The target is the flagellar protein FliJ from Rhodobacterales.

Target sequence: MTDYTQLATITEILLETELKRVRSHRQEVAALDLSLKQMDALREAALADGETVTARQQIGADTLWQGWLVQKRVELLRHMALAKAREDESLSHARRAFSRAQAAAALIGDQQRAARAKQMKTEADRLDALGTLRRVSSGDPA

Starting minibinder sequence: SSLPFLAFALMELSKSGSTSKIQKKVIKDEITVEEAKRKFSEVVEKSDFSSRKKEKVRKALKSLNESSFKQLRIFFKLANQ

Computed backbone of the complex, before any changes:
Amino acid sequence: MTDYTQLATITEILLETELKRVRSHRQEVAALDLSLKQMDALREAALADGETVTARQQIGADTLWQGWLVQKRVELLRHMALAKAREDESLSHARRAFSRAQAAAALIGDQQRAARAKQMKTEADRLDALGTLRRVSSGDPA
Amino acid sequence: SSLPFLAFALMELSKSGSTSKIQKKVIKDEITVEEAKRKFSEVVEKSDFSSRKKEKVRKALKSLNESSFKQLRIFFKLANQ
């Protein structure tokens, strides 16, 4: 008799592991999204200030500032794309792990029903044998 | 108006470790703009910056207000990622 209890335990542990990975990637995506929004707010504020350039050294610093902001934004967008891809991959893994856990639970259910049916047949056969034995014992065995 | 110059000047000082504790407090919103001005000014005056650069940073710190302080906080957060 195959022991599906260990399979069900293993598949549930694997599912929990995959769900933790999904949560971790979702948290990373949320953190990057916040950083991107803060970056865009900083860029908008800098553009408004840049329209009132007054000193040569300020102009040089504004150019470096705009370059830094553009480069940082490209970096954040790249990290966001990678994080979203990892999140999507982890969701696929979690869905497959869930399906395997459900299949293991169904196998256990089938096994339990079969075991119960066998127990009921064995008990019915035992009661039939006891009735036959009583009939033979009290009757004339000829 | 002078926030980009100030931001890069303070980051130069953080590479030597002089401003890193102050920057952490700014990021965590644990310090007021006036206290930040005082602490950054102390570090700038003890730094190896030229007298001319110290004067420009001093003026930039003087014009730091609540609005530009919020922008500086965002800059530090992004730069330290």
């Amino acid at each position: 008799m195959t022991d599906y209890t260990q399979l069900a335990t293993i598949t549930e542990i694997l599912l929990e592991t995959e769900l933790k990975r999904v949560r971790s990637h979702r948290q990373e995506v949320a953190a990057l999204d916040l950083s991107l929004k803060q970056m865009d707010a900083l860029r908008e504020a800098a553009l408004a200030d840049g329209e009132t350039v007054t000193a040569r050294q300020q102009i040089g610093a504004d150019t470096l500032w705009q370059g830094w902001l553009v480069q940082k934004r490209v970096e954040l967008l790249r990290h966001m794309a990678l994080a979203k891809a990892r999140e999507d991959e982890s969701l696929s893994h979690a869905r497959r792990a869930f399906s395997r856990a459900q299949a293991a639970a169904a196998l256990i259910g089938d096994q339990q029903r079969a075991a119960r049916a066998k127990q009921m047949k064995t008990e019915a056969d035992r009661l039939d044998a006891l009735g036959t034995l009583r009939r033979v014992s009290s009757g004339d065995p000829a | 108006s002078s926030l980009p110059f100030l931001a890069f000047a303070l980051m130069e000082l953080s590479k030597s470790g002089s401003t890193s504790k102050i920057q952490k407090k700014v990021i965590k919103d644990e310090i007021t703009v006036e206290e930040a001005k005082r602490k950054f000014s102390e570090v700038v005056e003890k730094s190896d910056f030229s007298s001319r650069k110290k004067e420009k940073v001093r003026k930039a710190l003087k014009s730091l207000n609540e609005s530009s302080f919020k922008q500086l906080r965002i800059f530090f957060k992004l730069a330290n990622q």

All structures and changes in binding described here came from computation, not from experiment.

## Variant 1: positions 56 and 74

Changing the binder's Lys56 to Asp and Ile74 to Phe reduced predicted binding. Lys56, in helix 4, had hydrogen-bonded to target Gln57, while Ile74, in helix 5, had rested against target Gln38 and Leu42. The variant could not be placed reliably on FliJ, and neither substitution could be blamed alone. The starting design was kept.

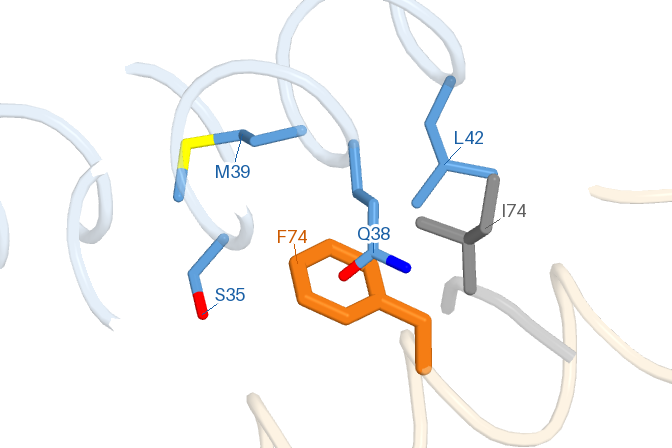
Ile74 to Phe, with the old side chain gray, the new one orange, and target Ser35, Gln38, Met39 and Leu42 blue. Each close-up shows one of several predicted models, with close polar atoms joined by dashes; a bond that most other predictions lack is treated as absent in the text.

## Variant 2: positions 2 and 7

Ser2 to Ile and Ala7 to Met, both in helix 1, gave a predicted gain and were carried forward. Position 7 still touched target Trp65, and the longer methionine may have covered that ring better. Ile2 found no stable partner, although the binder's Ser1 gained a backbone hydrogen bond to target Asp62. Either substitution could have supplied the benefit.

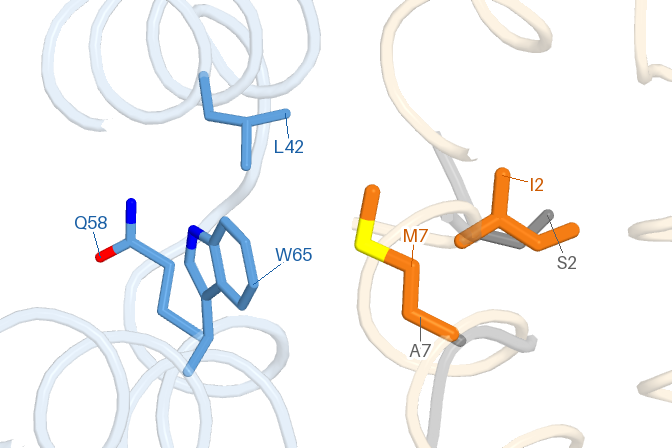
Ala7 to Met and Ser2 to Ile, with target Leu42, Gln58 and Trp65.

## Variant 3: position 78

Leu78 to Lys was predicted to weaken binding severely and was dropped. From helix 5, the leucine had nestled against target Ser35, Met39 and Trp68, with a backbone hydrogen bond to target Lys72. No dependable complex emerged with lysine, probably because it put a positive charge into a largely nonpolar site beside another lysine.

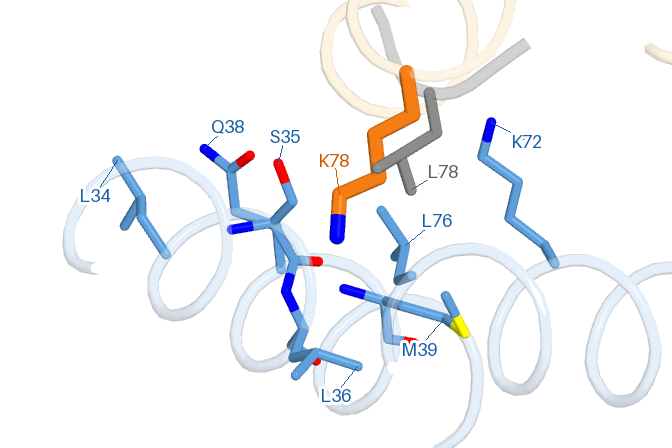
Leu78 to Lys overlaid on the earlier design's pose, near target Ser35, Met39, Lys72 and Leu76.

## Variant 4: position 8

With Phe8 to Met in helix 1, predicted affinity was higher, making this the best design so far. Methionine met the same target residues as phenylalanine: Leu64, Trp65 and Trp68. Nearby, the backbone at binder Ile2 and Leu3 gained hydrogen bonds to target Asp49. A flexible chain in place of a rigid ring may have let the helix settle more comfortably.

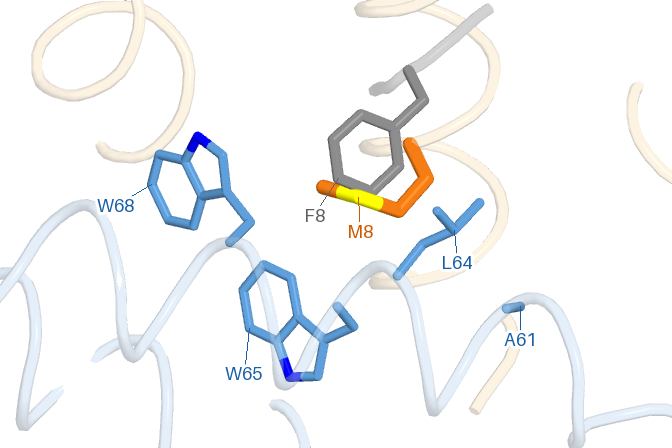
Phe8 to Met among target Ala61, Leu64, Trp65 and Trp68.

## Variant 5: position 4

Pro4 to Ile, near the start of helix 1, was predicted to be beneficial and was retained. Isoleucine kept proline's contacts with target Ala46 and Trp65 and added Ala61. The binder's Ser1 gained hydrogen bonds to target Asp49 and Gln58, and its Ile2 formed a backbone-to-backbone hydrogen bond with target Glu51. Proline restricts the backbone, so removing it may have freed this end of the chain to fit the target.

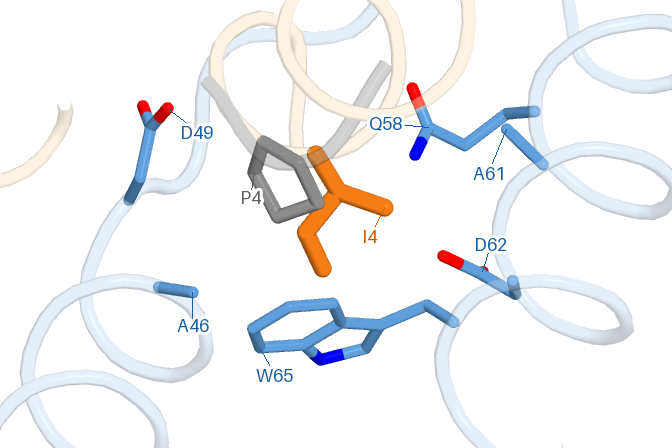
Pro4 to Ile, with target Ala46, Asp49, Gln58, Ala61 and Trp65.

## Variant 6: positions 5, 74 and 75

Combining Phe5 to Leu, Ile74 to Leu and Phe75 to Met caused a large predicted loss, and none was kept. In helix 1, Phe5 had lain against target Val53, Gln57 and Ala61, whereas leucine held no lasting contact. In helix 5, Met75 still reached target Leu42 and Trp65 but lost Trp68, while Leu74 kept isoleucine's partners. The missing aromatic rings were the likelier causes, though neither was tested separately here.

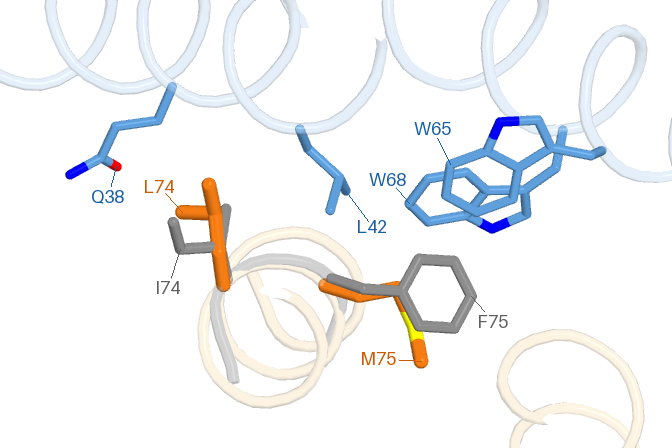
Phe75 to Met and Ile74 to Leu beside target Gln38, Leu42, Trp65 and Trp68.

## Variant 7: position 81

Predicted binding was essentially unchanged by Gln81 to Met, so it was not adopted. The binder's last residue gave up a hydrogen bond to target Ser35 and instead leaned against Ser35 and Leu76. The polar interaction and the new packing may have been worth about the same.

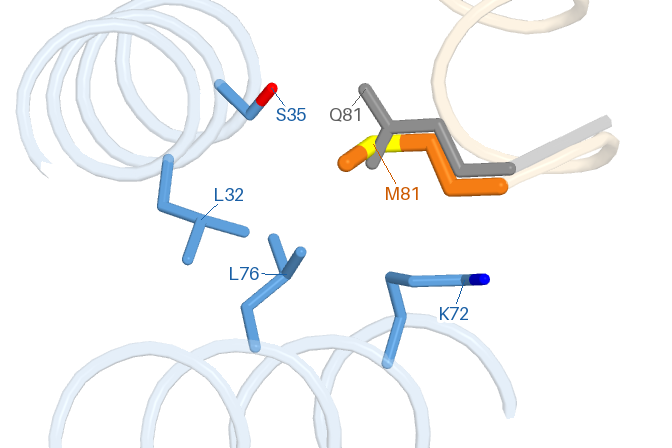
Gln81 to Met, with target Leu32, Ser35, Lys72 and Leu76.

## Variant 8: position 71

Gln71 to Val sharply lowered predicted affinity and was discarded. Glutamine had contacted target Leu42 and Ala45 from helix 5, but the valine variant had no trustworthy bound arrangement. Valine branches close to the backbone and lacks a polar amide, and either feature might have suited this spot poorly.

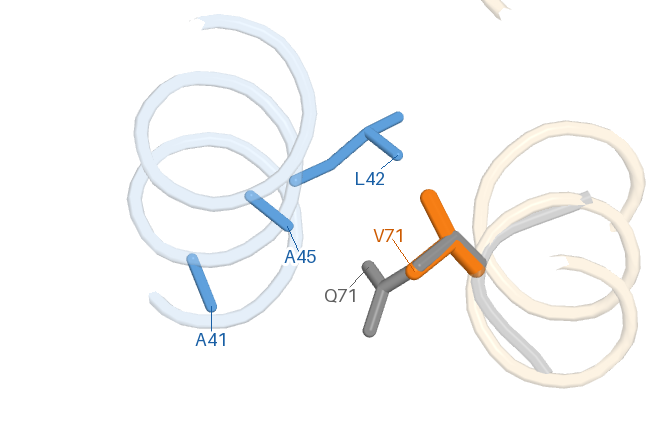
Gln71 to Val superimposed on the earlier design's pose, with target Ala41, Leu42 and Ala45.

## Variant 9: position 8

Met8 to Gln was predicted to be strongly deleterious, so methionine stayed. It had fitted against target Ala61, Leu64 and Trp65, and with glutamine the binder's placement became uncertain. The two side chains are similar in length, which suggested that this greasy patch tolerated a polar amide badly.

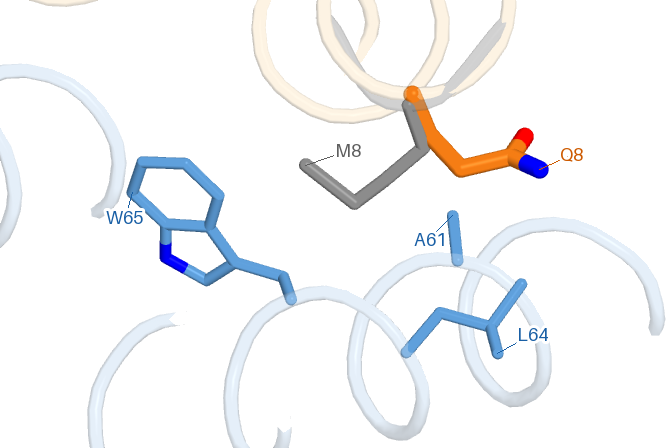
Met8 to Gln next to target Ala61, Leu64 and Trp65.

## Variant 10: position 52

Arg52 to Glu, in helix 4, was predicted to be neutral and was set aside. Arginine had made no persistent contact with FliJ, and glutamate only grazed target Gln57. Reversing the charge probably mattered little at the rim of the interface.

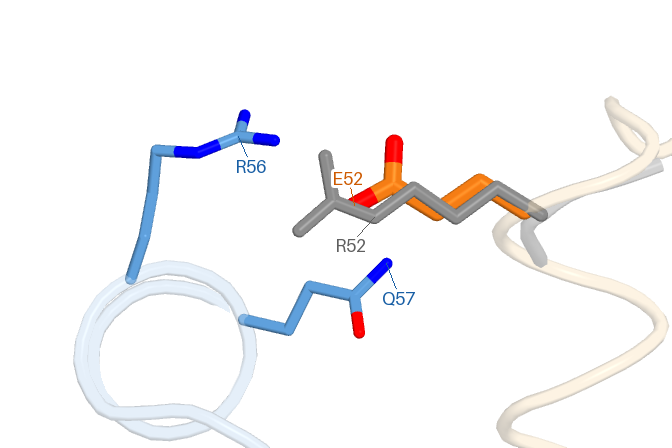
Arg52 to Glu, with target Arg56 and Gln57.

## Variant 11: positions 8, 56 and 79

Together, Met8 to Phe, Lys56 to Asn and Ala79 to Gly reduced predicted binding and were rejected. Phe8 reached target Trp68 but lost Ala61, while binder Phe5 also lost target Ala61 and binder Met7 lost target Trp65. Asn56 added a hydrogen bond to target Gln57, and Gly79 only brushed the target. The ring may have unsettled helix 1, or glycine may have loosened helix 5.

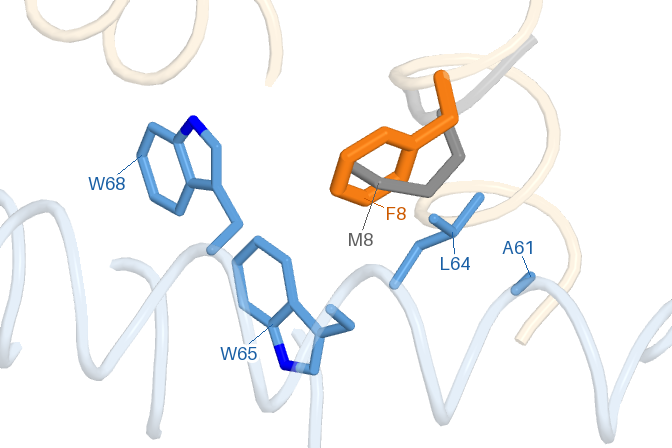
Met8 to Phe, with target Ala61, Leu64, Trp65 and Trp68.

## Variant 12: position 16

Ser16 to Thr left predicted affinity about where it was, and serine remained. Neither residue engaged FliJ from this part of helix 1, so the extra methyl group presumably had nothing to contribute.

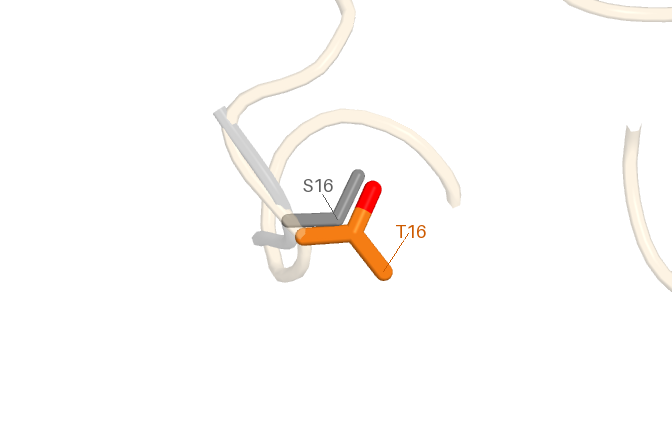
Ser16 to Thr, with no target residue close enough to draw.

## Variant 13: positions 2 and 8

Reverting Ile2 to Ser and Met8 to Phe brought a large predicted loss, so neither reversion was kept. Ile2 had lain along the target's Glu51, Thr52 and Val53 loop, bonded to the Glu51 backbone, and serine held none of these contacts. Phe8 again exchanged target Ala61 for Trp68. Binder Ser1 and Leu3 also lost hydrogen bonds, suggesting that the pair had loosened the whole N-terminus.

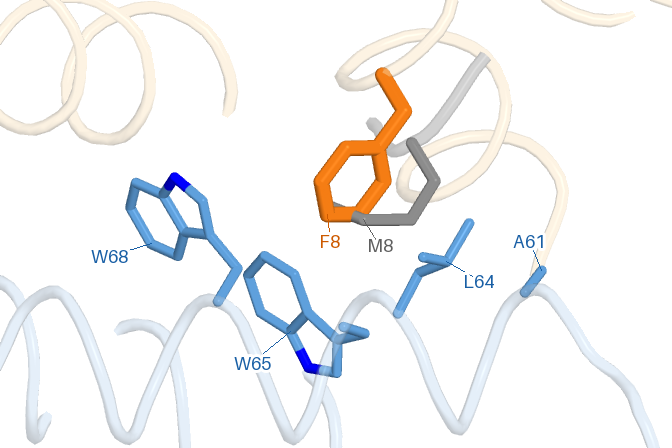
Met8 to Phe against target Ala61, Leu64, Trp65 and Trp68.

## Variant 14: positions 45 and 52

Glu45 to Ser with Arg52 to Glu made no appreciable difference to predicted binding, and both were left behind. Position 45, in helix 3, had no regular target partner before or after, and Glu52 again just skimmed target Gln57. Both side chains seemed too peripheral to matter much.

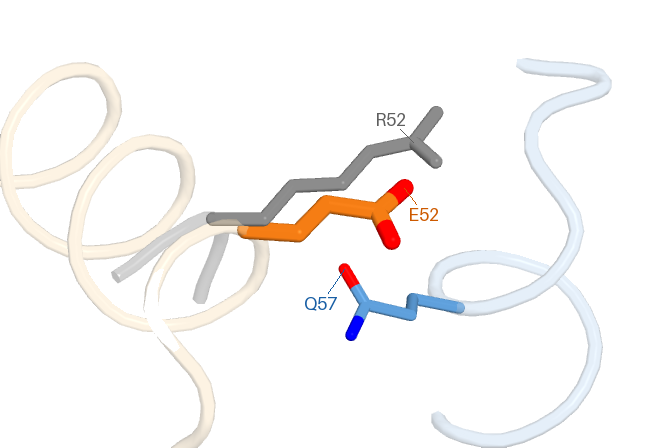
Arg52 to Glu near target Gln57.

## Variant 15: positions 56, 71 and 81

Lys56 to Gly, Gln71 to Asn and Gln81 to Met improved predicted binding, and all three entered the best design so far. Gly56 largely withdrew from target Gln57, but other parts of helix 4 engaged: binder Arg52 gained a backbone hydrogen bond to Gln57, and binder Lys59 met target Glu51 and hydrogen-bonded to the backbone of target Thr52. Asn71 preserved an amide and the contact with target Leu42, while Met81 again lay against target Ser35 and Leu76.

Removing the lysine side chain may have let helix 4 approach the target loop. Met81 had been neutral alone, which pointed toward the other substitutions or a combined effect.

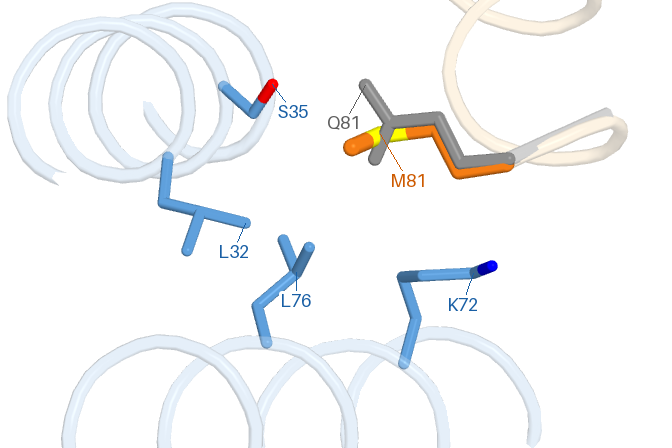
Gln81 to Met beside target Leu32, Ser35, Lys72 and Leu76.

## Variant 16: position 75

Predicted affinity was lower with Phe75 to Ile, so phenylalanine stayed. Both residues touched target Leu42, Trp65 and Trp68, although a hydrogen bond between binder Ser63 and target Glu51 disappeared elsewhere. The local contacts did not explain the loss, but a broad aromatic ring may have fitted the tryptophans better than a smaller aliphatic chain.

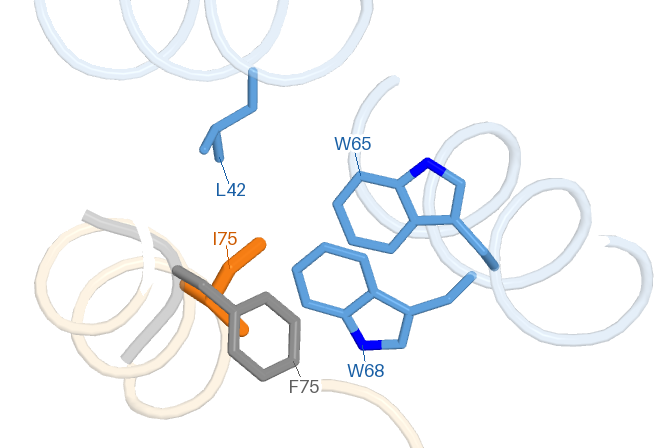
Phe75 to Ile, with target Leu42, Trp65 and Trp68.

## Variant 17: position 11

Met11 to Gly, in helix 1, produced neither a clear predicted gain nor a loss and was not taken up. The contact between position 11 and target Trp68 vanished, but binder Met8 now reached that ring, perhaps compensating.

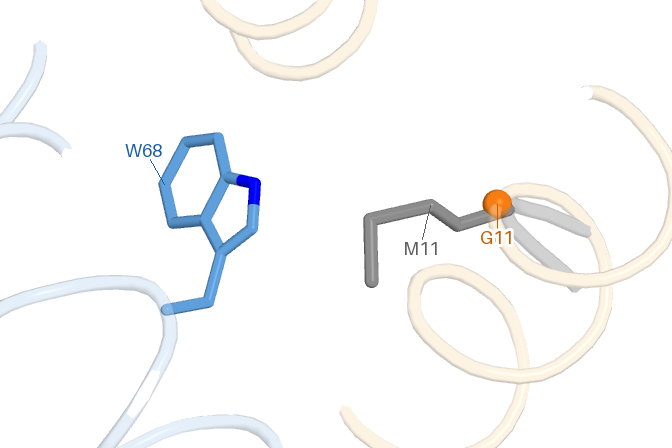
Met11 to Gly beside target Trp68.

## Variant 18: position 4

Ile4 to Gln was predicted to be roughly neutral, and isoleucine was retained. Glutamine still touched target Ala46 and Trp65, and traded the Ala61 contact for a hydrogen bond to target Gln58. This tolerance suggested that the earlier gain here had owed more to replacing proline than to hydrophobicity.

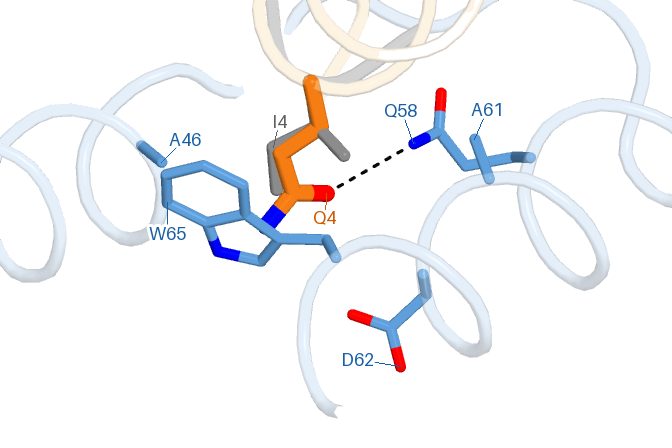
Ile4 to Gln among target Ala46, Gln58, Ala61, Asp62 and Trp65.

## Variant 19: positions 8, 11 and 78

Met8 to Tyr, Met11 to Phe and Leu78 to Asn were together predicted to weaken binding greatly and were discarded. Tyr8 hydrogen-bonded to the backbone of target Leu64 but lost Ala61, and Phe11 did not hold on to target Trp68. Asn78 kept most of leucine's partners but lost target Ser35, while binder Met81 came away from target Ser35 and Leu76. Polar groups at two nonpolar sites were a plausible cause, though the individual effects could not be separated.

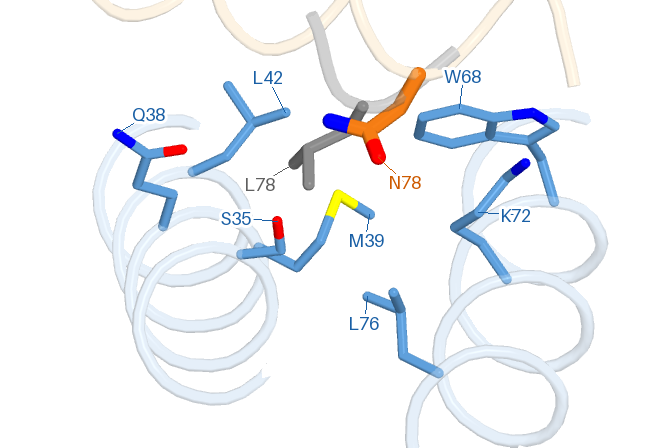
Leu78 to Asn, with target Ser35, Met39, Trp68, Lys72 and Leu76.

## The resulting design

Variant 15 was the best overall, with far higher predicted affinity than the starting design. It carried Ser2 to Ile, Pro4 to Ile, Ala7 to Met, Phe8 to Met, Lys56 to Gly, Gln71 to Asn and Gln81 to Met, and its interface was modelled with confidence.

Final sequence: SILIFLMMALMELSKSGSTSKIQKKVIKDEITVEEAKRKFSEVVEKSDFSSRKKEGVRKALKSLNESSFKNLRIFFKLANM

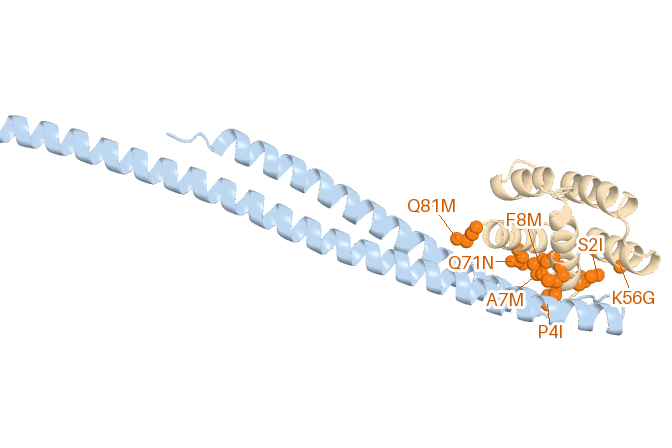
The whole final complex, with the target pale blue, the binder pale orange, and side chains that differ from the start as orange spheres.

## What FliJ wants from a binder

The predictions favored nonpolar coverage of the target's Leu42, Trp65 and Trp68 and their neighbors by binder helices 1 and 5. The clearest preferences were for flexible methionine at position 8, aromatic phenylalanine at 75 and leucine at 78. The binder's Phe5, Met7 and Ile74 extended this surface, though they were only changed in combinations.

Around the target's Glu51 to Val53 loop, the favored design had Ile2 lying along the loop and hydrogen bonds from helix 4, with glycine at binder position 56. Position 4 accepted isoleucine or glutamine in place of proline, and position 71 did well with an amide side chain. Binder positions 11, 16, 45, 52 and 81 tolerated the substitutions tried.

The predictions argued against polar or charged residues at binder positions 8 and 78, a bulky ring at 8, valine at 71, and removing the ring at 75.